The target is a regulatory protein from the Nocardiopsaceae, or possibly one domain of it, and the binder is a nanobody.

Target sequence: MRSIPVDTSQMVFIAAGSPRPKVKDRQTGEIKYNADGSPMWQLKVLAQVEDNDAETLLVSFPATNAITARLGTPLTVQGLTAIPWETNGRHGVAFSASSIAPLDLRRAAE

Starting nanobody: QLQLVETGGGLVKPGGSLRLSCVVSGFTISRSVMAWVRQAPGKELEWVSTIFSPNSLFYYEDSVRGRFTISTDNAKNTLYLQMSSLKPEDTAVYYCARIRGVQSSPNGPLGPWGQGTQVTVSS

This is the structural model for those sequences.
């Protein structure tokens, strides 16, 4: 499985849902954990590159606690990777990040 | 040269209405993610509303949902915030901003700011 670093320098991310725990087993509800022992989460985000139409991404990321992500608020996404997959003739791209956090609203002009 | 100019603030009684305008030059609002933010005296900046113009998506902070409406006039390159049922806690300076990527460090992740427009809700 190959992971591809995504250059986020020209991207805008907006929360498009609430963070949810990533489950390993839907029947038992078992939580998936990162290698460092942190719980894994999934968050739906709107991602825009420059002036293009936004695309909805489902991004997995580790966090000790649920992050605060209010719908429509900007996000900081670090270490975004795209993970192409192919199974049984189906294909797609999974996304993961090292961290997701709410964007700091403090005035940049200072 | 990016410029944003907010207007339309003023003094209103509780329950009143105001329409804020943000005239933008240097970029096209119809292709942008724009936000209204506000700062009450002695408080930190608070997000109010976001419009994702390319996809026609609109988002509101919980305390203003149902009372405020964000919109654009693309022909005038102008962002609006229609405010109704105004309350004393809505008293603040209101700013429009373009949401930009992290690499926009000189202006921060929220792009350049306008001067703001004062809204005062008082009996």
């Amino acid at each position: 499985m190959r992971s591809i670093p995504v250059d986020t320098s020209q991207m805008v991310f907006i929360a498009a849902g609430s963070p949810r725990p990533k489950v390993k087993d839907r029947q038992t509800g078992e939580i998936k954990y990162n290698a460092d022992g942190s719980p894994m989460w999934q968050l739906k985000v709107l991602a825009q590159v420059e002036d293009n139409d936004a695309e909805t991404l489902l991004v997995s990321f580790p966090a000790t606690n649920a992050i605060t992500a209010r719908l429509g608020t900007p996000l900081t996404v670090q270490g975004l990777t795209a993970i192409p997959w192919e199974t049984n003739g189906r294909h797609g791209v999974a996304f993961s990040a090292s961290s997701i956090a709410p964007l700091d609203l403090r005035r940049a002009a200072e | 040269q990016l410029q944003l100019v907010e207007t339309g603030g003023g003094l209103v009684k509780p329950g009143g209405s105001l329409r804020l305008s943000c005239v933008v030059s240097g970029f096209t609002i119809s292709r942008s993610v724009m936000a209204w933010v506000r700062q009450a005296p002695g408080k930190e900046l608070e997000w109010v509303s976001t419009i994702f113009s390319p996809n026609s998506l609109f988002y509101y902070e919980d305390s203003v949902r149902g009372r405020f409406t964000i919109s654009t006039d693309n022909a005038k390159n102008t962002l609006y915030l229609q405010m109704s049922s105004l309350k004393p806690e809505d008293t603040a300076v209101y700013y429009c901003a373009r949401i930009r990527g992290v690499q926009s460090s000189p202006n921060g992740p929220l792009g350049p700011w306008g001067q703001g427009t004062q809204v005062t809700v008082s009996s």

The site on the target is built around the hydrophobic strand residues Val12, Ile14 and Leu46, together with Gln48 and Ala54. Around them lie an acidic loop carrying Asp51 and Asp53, a loop from Thr8 to Gln10, another from Arg70 to Pro74, and Leu103 and Leu105 near the C-terminus. Numbering runs sequentially along each chain and follows no antibody scheme. All structures and outcomes here are computed predictions, and none has been measured in an experiment.

In the starting model, the nanobody's CDR1 meets the acidic loop and the strands, CDR2 covers target Leu46, and CDR3 reaches from target Ser9 to the C-terminal leucines. The framework contributes as well, including a salt bridge from binder Glu61 to target Arg70. This design is the first running best.

The first trial makes the substitution G108S in CDR3, where the glycine has no lasting contact with the target. Predicted affinity is about the same, and the substitution is not kept. The serine finds no steady partner either, which probably explains the indifference.

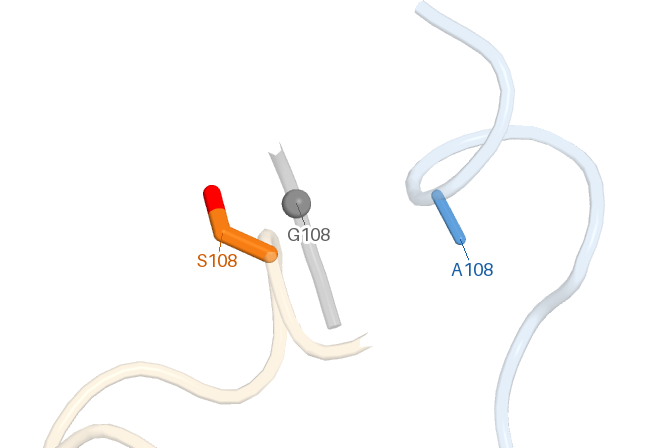
G108S is shown with target Ala108, with the old side chain in gray, the new one in orange and the target in blue. Throughout, dashed lines are the polar contacts of just the one model drawn; the discussion ignores those that don't recur across predictions.

R31K changes a CDR1 arginine that hydrogen-bonds through its backbone to target Gln48, leans on Asp51 while bonding to its backbone, and forms a salt bridge with Asp53. The predicted effect is neutral, so arginine stays. Lysine retains the Gln48 bond and the packing against Asp51, suggesting that the arginine's other polar contacts add little.

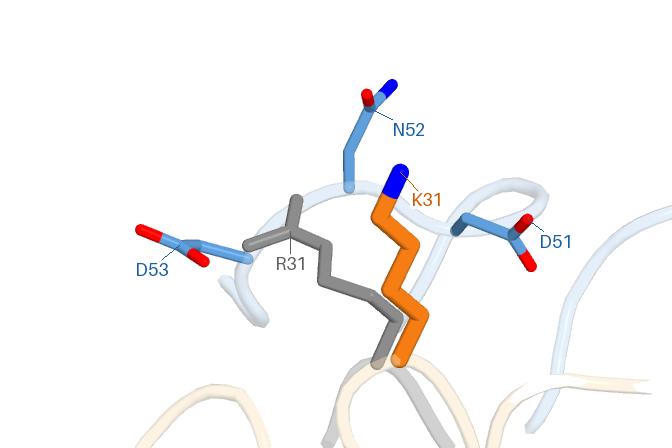
R31K is shown with target Asp51, Asn52 and Asp53.

In CDR3, Q103R replaces a glutamine resting against target Ser9. Predicted binding hardly moves, and the running best stands. The arginine rests on the same serine, while binder Arg31 loses its links to target Gln48 and Asp53, and binder Val33 leaves Ile14. The contacts do not explain why those losses cost so little.

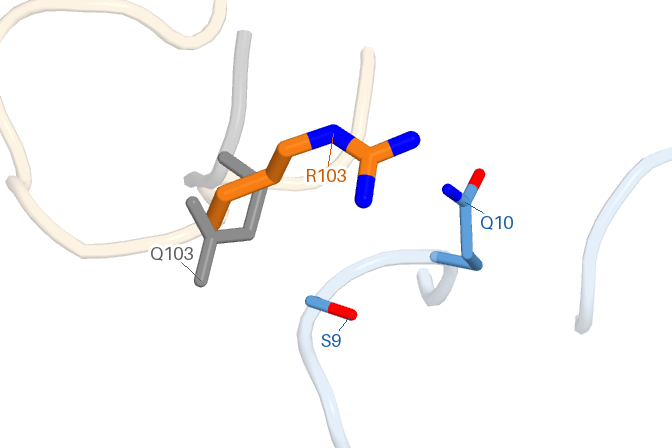
Q103R is shown with target Ser9 and Gln10.

N55E alters a CDR2 asparagine that hydrogen-bonds to the backbone of target Ala54. The substitution is predicted to boost binding and enters the running best. The glutamate lies against target Leu46, and the nanobody shifts: its framework Val37 reaches target Leu105, and its Trp47 trades target Thr73 for packing and a backbone hydrogen bond at Leu103. Contacts with target Ile14 and Leu71 are lost. The gain may owe more to this new seating than to the charge itself.

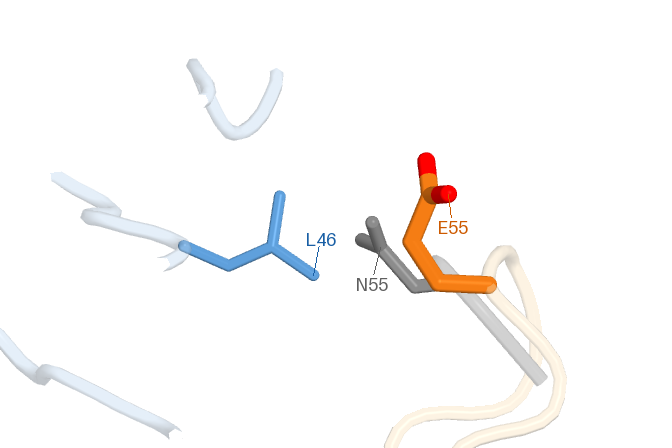
N55E is shown with target Leu46, with the old binder laid onto the new pose.

Next door, P54R replaces a proline that has no steady partner on the target. Predicted affinity is lower, and the proline remains. The arginine does form a salt bridge with target Asp53 and a hydrogen bond to the Asp51 backbone, but binder Arg31 loses its own bridge to Asp53. The pose also shifts, restoring contacts with target Ile14 and Thr73 while undoing the new Leu105 contact and Leu103 hydrogen bond. The arginine seems to exchange interactions more than add them.

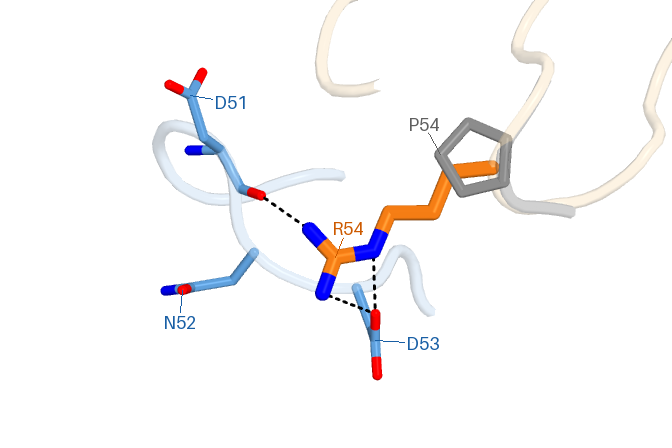
P54R is shown with target Asp51, Asn52 and Asp53, with the old binder superposed on the new pose.

G101P acts on a CDR3 glycine that only grazes target Met11 and Val12. It is expected to hurt and is set aside. Proline fits against target Gln10, Met11 and Val12, but the nanobody moves, and its Val37 and Trp47 let go of target Leu105 and Leu103 as several starting contacts return. The local packing may come at the expense of the seating found with binder Glu55.

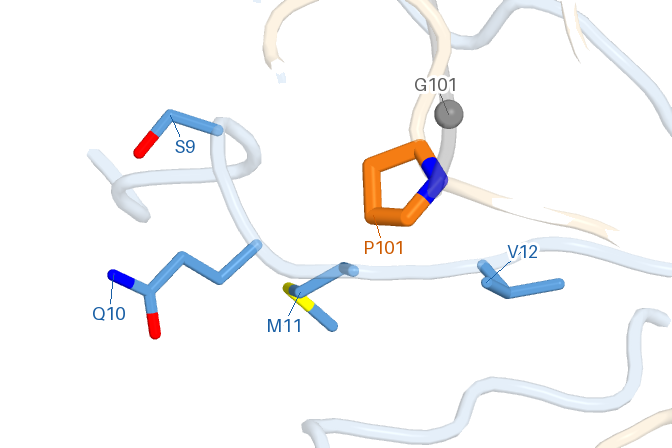
G101P is shown with the target stretch from Ser9 to Val12.

The next trial combines P54R, E55Q, G101P and G108S. Beforehand, binder Glu55 lies against target Leu46, binder Gly101 brushes Met11 and Val12, and the other two positions are essentially free. The predicted effect is positive, and all four substitutions pass into the running best.

In a shifted pose, binder Arg54 pairs with target Asp53 in place of binder Arg31, while Gln55 lies along target Asp53 and Ala54 and hydrogen-bonds to the latter's backbone. Binder Pro101 covers target Gln10 to Val12, and Ser108 just reaches target Ala108. No single substitution can take the credit. Since two were predicted to hurt on their own and one was neutral, a plausible reading is that they suit a pose that Glu55 disfavors.

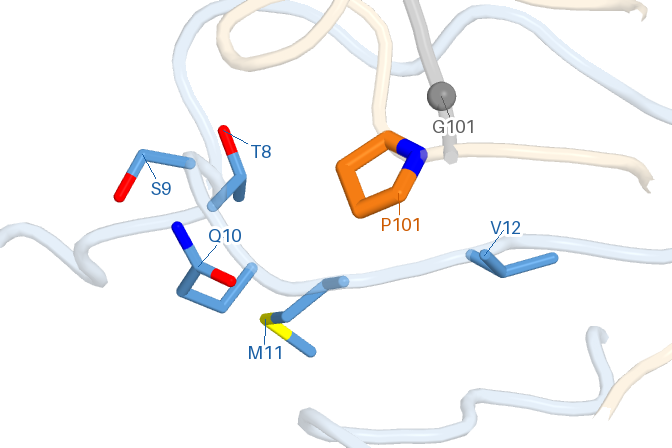
G101P, one of the four substitutions, is shown with target Thr8 to Val12.

Another combined trial makes R54Q, Y59M, P101L and S108N. It alters the bridge to target Asp53, the tyrosine lying on target Leu71 and Gly72, the proline on Gln10 to Val12, and the light touch on Ala108. Predicted affinity is far lower, and none of the four is kept. Binder Gln54 offers Asp53 only a hydrogen bond, Met59 lies on target Arg70 and Gly72, Leu101 moves to target Phe13, and Asn108 has no steady partner. As the pose shifts, binder Trp47 and Thr50 lose their hold on target Gly72 and Thr73. That loss may matter, but the blame cannot be apportioned.

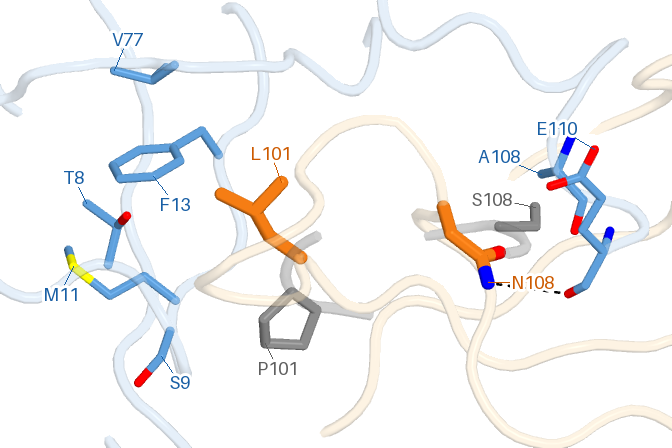
P101L and S108N are shown with target residues including Ser9, Met11, Phe13 and Ala108.

V33N changes a CDR1 valine that sits against target Ile14. The predicted effect is strongly negative, so valine stays. The complex can no longer be modelled with confidence, which leaves no new contacts to read. Most likely an amide is a poor match for this hydrophobic surface, where it would shed water without gaining hydrogen bonds in return.

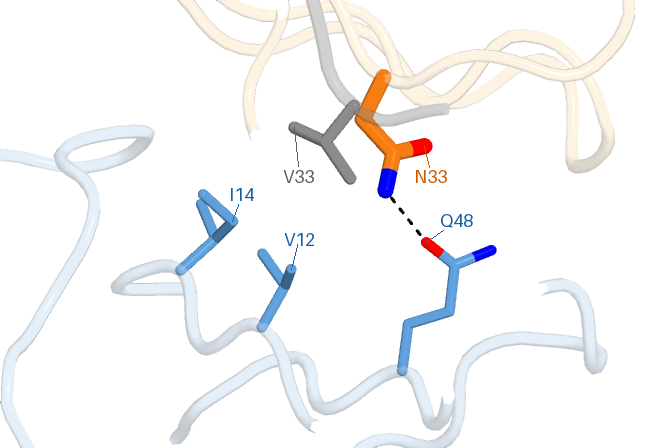
V33N is shown with target Val12, Ile14 and Gln48.

Q55E puts glutamate where the binder's glutamine lies along target Asp53 and bonds to the Ala54 backbone. This is predicted to diminish binding and is dropped. The backbone bond survives, but the carboxylate now sits close to Asp53, and repulsion is the likely cost. When glutamate was favorable earlier, it lay against target Leu46 in a different pose, so its value appears to depend on where the loop places it.

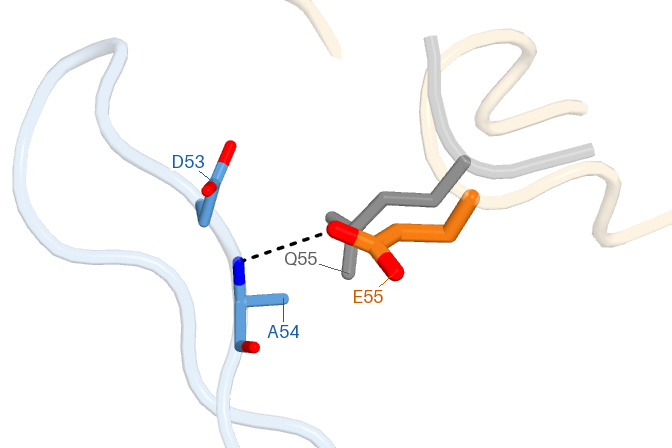
Q55E is shown with target Asp53 and Ala54.

P101I exchanges the CDR3 proline that covers target Gln10, Met11 and Val12. Predicted affinity is lower, and proline is retained. Isoleucine only skims target Ser9, Met11 and Val12. In this pose hydrophobicity alone seems insufficient, and the compact ring or its restraint on the backbone probably allows the closer fit.

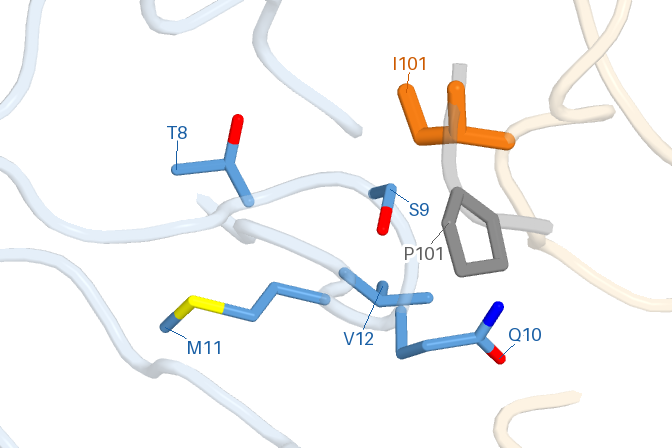
P101I is shown with target Thr8 through Val12.

Back in CDR1, R31H replaces an arginine that now leans on target Asp51 and bonds through its backbone to Gln48. Predicted binding is essentially unchanged, as is the running best. Histidine reproduces both contacts, consistent with a position that has no need of a full positive charge.

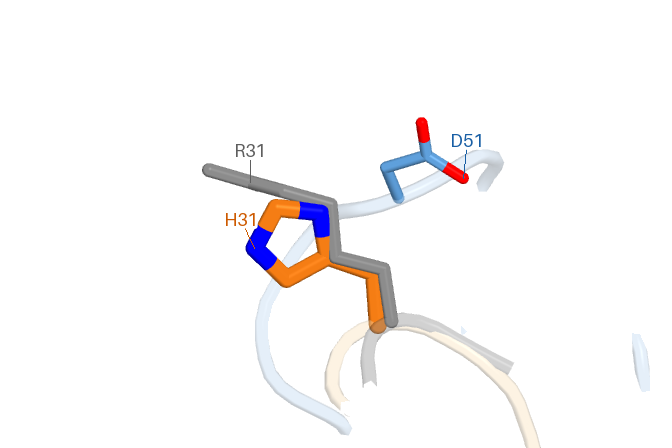
R31H is shown with target Asp51.

R100F swaps a CDR3 arginine that has only glancing contact with target Val12. It is expected neither to help nor to hurt, and is not adopted. The phenylalanine is just as loosely engaged, so the position probably cannot bring a ring to bear on the hydrophobic patch.

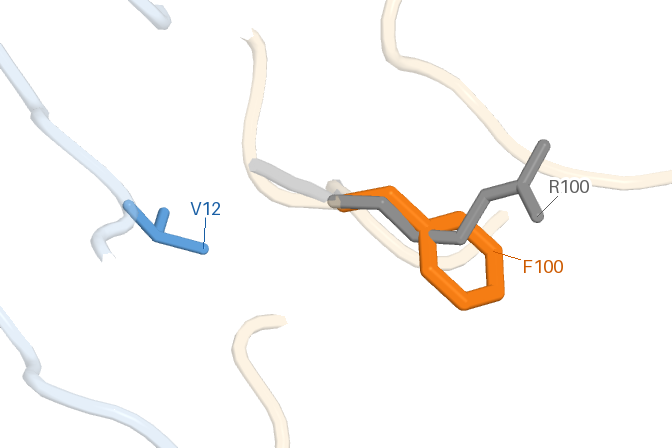
R100F is shown with target Val12.

With Q55L, leucine takes the place of the glutamine that contacts target Asp53 and hydrogen-bonds to the Ala54 backbone. The predicted effect is negative, and glutamine stays. Leucine still touches Ala54, but its side chain cannot make the hydrogen bond and no longer meets Asp53. Binder Arg31 also leaves target Asp51, and a new contact between binder Val102 and target Leu103 apparently does not compensate. Taken with Q55E, this points to a neutral, polar side chain in this pose.

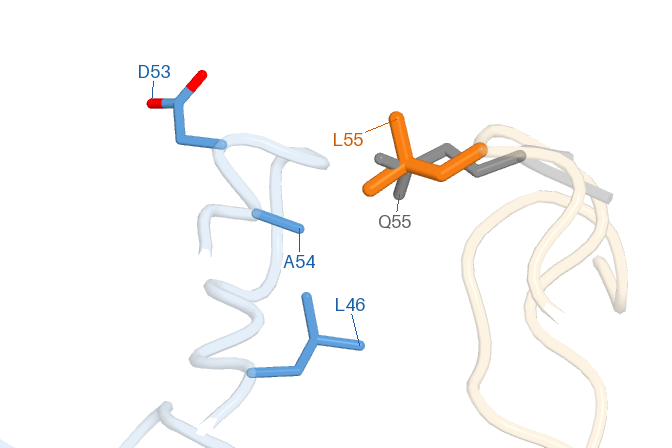
Q55L is shown with target Leu46, Asp53 and Ala54.

S108E introduces a charge at the CDR3 serine that brushes target Ala108. Predicted affinity holds level, and the serine remains. Glutamate makes no lasting contact, as would be expected at the fringe of the interface.

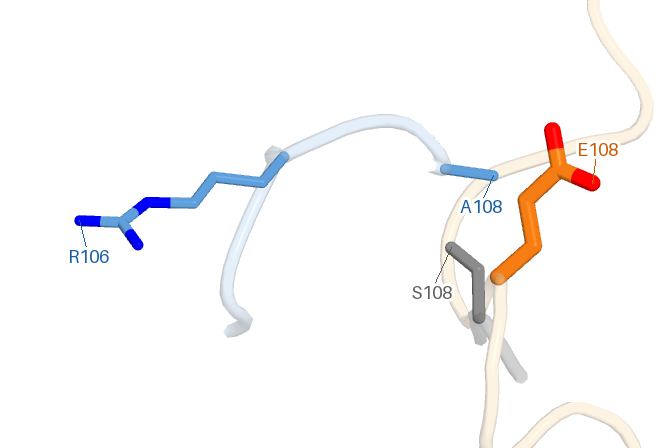
S108E is shown with target Arg106 and Ala108.

R31Y returns to the binder arginine that contacts target Gln48 and Asp51. The predicted effect is neutral, and the running best is unaltered. Tyrosine keeps the backbone bond to Gln48 and the contact with Asp51, just as lysine and histidine do. The placement of the main chain seems to count for more here than the side chain's chemistry.

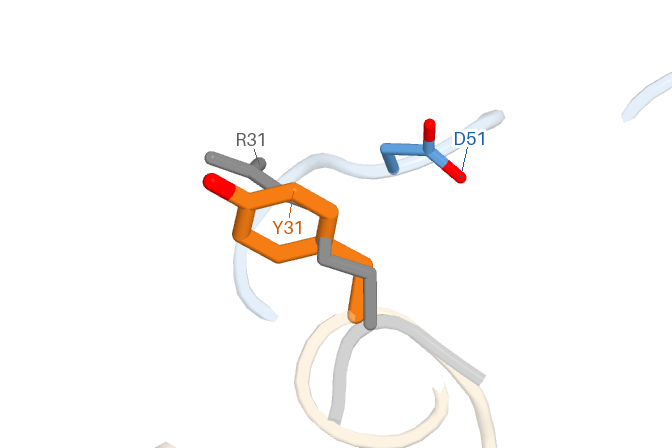
R31Y is shown with target Asp51.

In CDR2, L57Y enlarges a leucine that rests on target Leu46. There is no appreciable change in predicted binding, so leucine is kept. Tyrosine rests on the same residue, and its extra bulk and hydroxyl appear to find nothing further to engage.

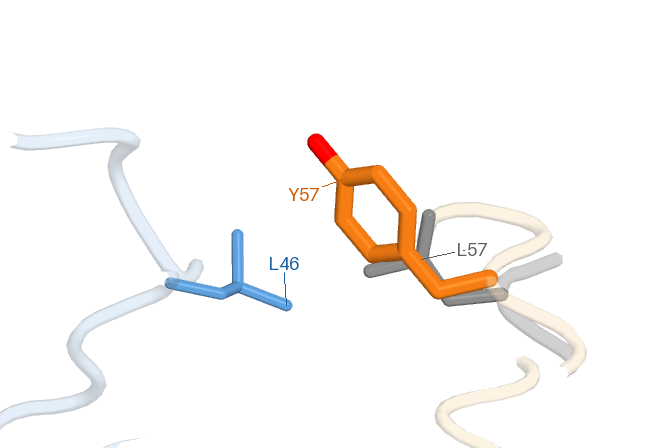
L57Y is shown with target Leu46.

F52L trims a CDR2 phenylalanine that, in the running best, lies against target Ala54. Predicted affinity is higher, and the substitution is carried forward. Leucine makes only faint contact with Ala54, so the contacts do not explain the gain. The ring had already lost its starting contacts with target Ile14, Leu46 and Gln48, and a smaller residue may simply be easier to accommodate.

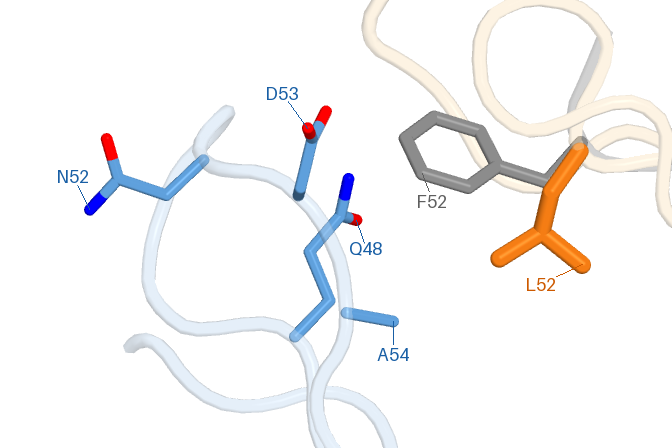
F52L is shown with target Gln48, Asn52, Asp53 and Ala54.

That design is the overall best, differing from the start by F52L, P54R, N55Q, G101P and G108S. Its interface is modelled with confidence, and its predicted binding is far better than that of the starting nanobody.

Final nanobody: QLQLVETGGGLVKPGGSLRLSCVVSGFTISRSVMAWVRQAPGKELEWVSTILSRQSLFYYEDSVRGRFTISTDNAKNTLYLQMSSLKPEDTAVYYCARIRPVQSSPNSPLGPWGQGTQVTVSS

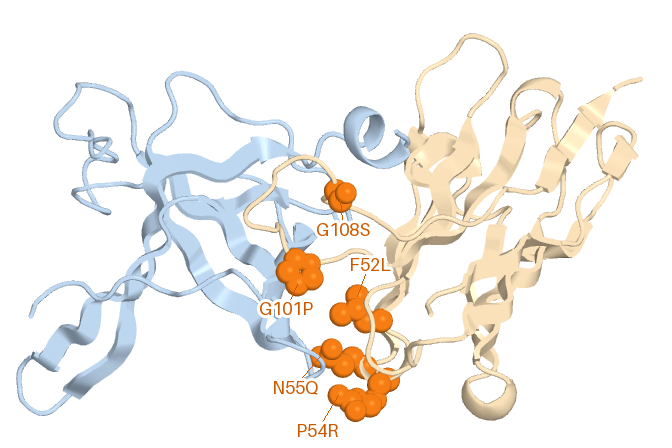
The whole final complex is shown with the target in pale blue, the binder in pale orange and the side chains that differ from the start as orange spheres.

The predictions favor a binder that covers the target's hydrophobic strands with nonpolar side chains. Binder Val33, on target Val12 and Ile14, is the clearest case, supported by Ile99 on target Val12 and Pro74 and by leucine or tyrosine at position 57 on Leu46. At binder position 52, leucine is preferred to phenylalanine in the final pose. Along the acidic loop, the favored arrangement has binder Arg54 pairing with target Asp53 and a neutral Gln55 bonding to the target's Ala54 backbone, while binder Pro101 fits against target Ser9 to Val12. These are best treated as a set, because the arginine and proline are each predicted to hurt when added alone to the Glu55 design.

The final model also keeps binder Trp47, Thr50, Tyr59 and Glu61 on the target's Arg70 to Thr73 stretch, and binder Leu45, Pro109 and Leu110 on the C-terminal leucines, though none of these is varied alone. Binder positions 31, 100, 103 and 108 tolerate the single substitutions tried. The predictions argue against a polar residue such as asparagine at binder position 33 and, once this pose is established, against an acid or a leucine at 55 and an isoleucine in place of the proline at 101.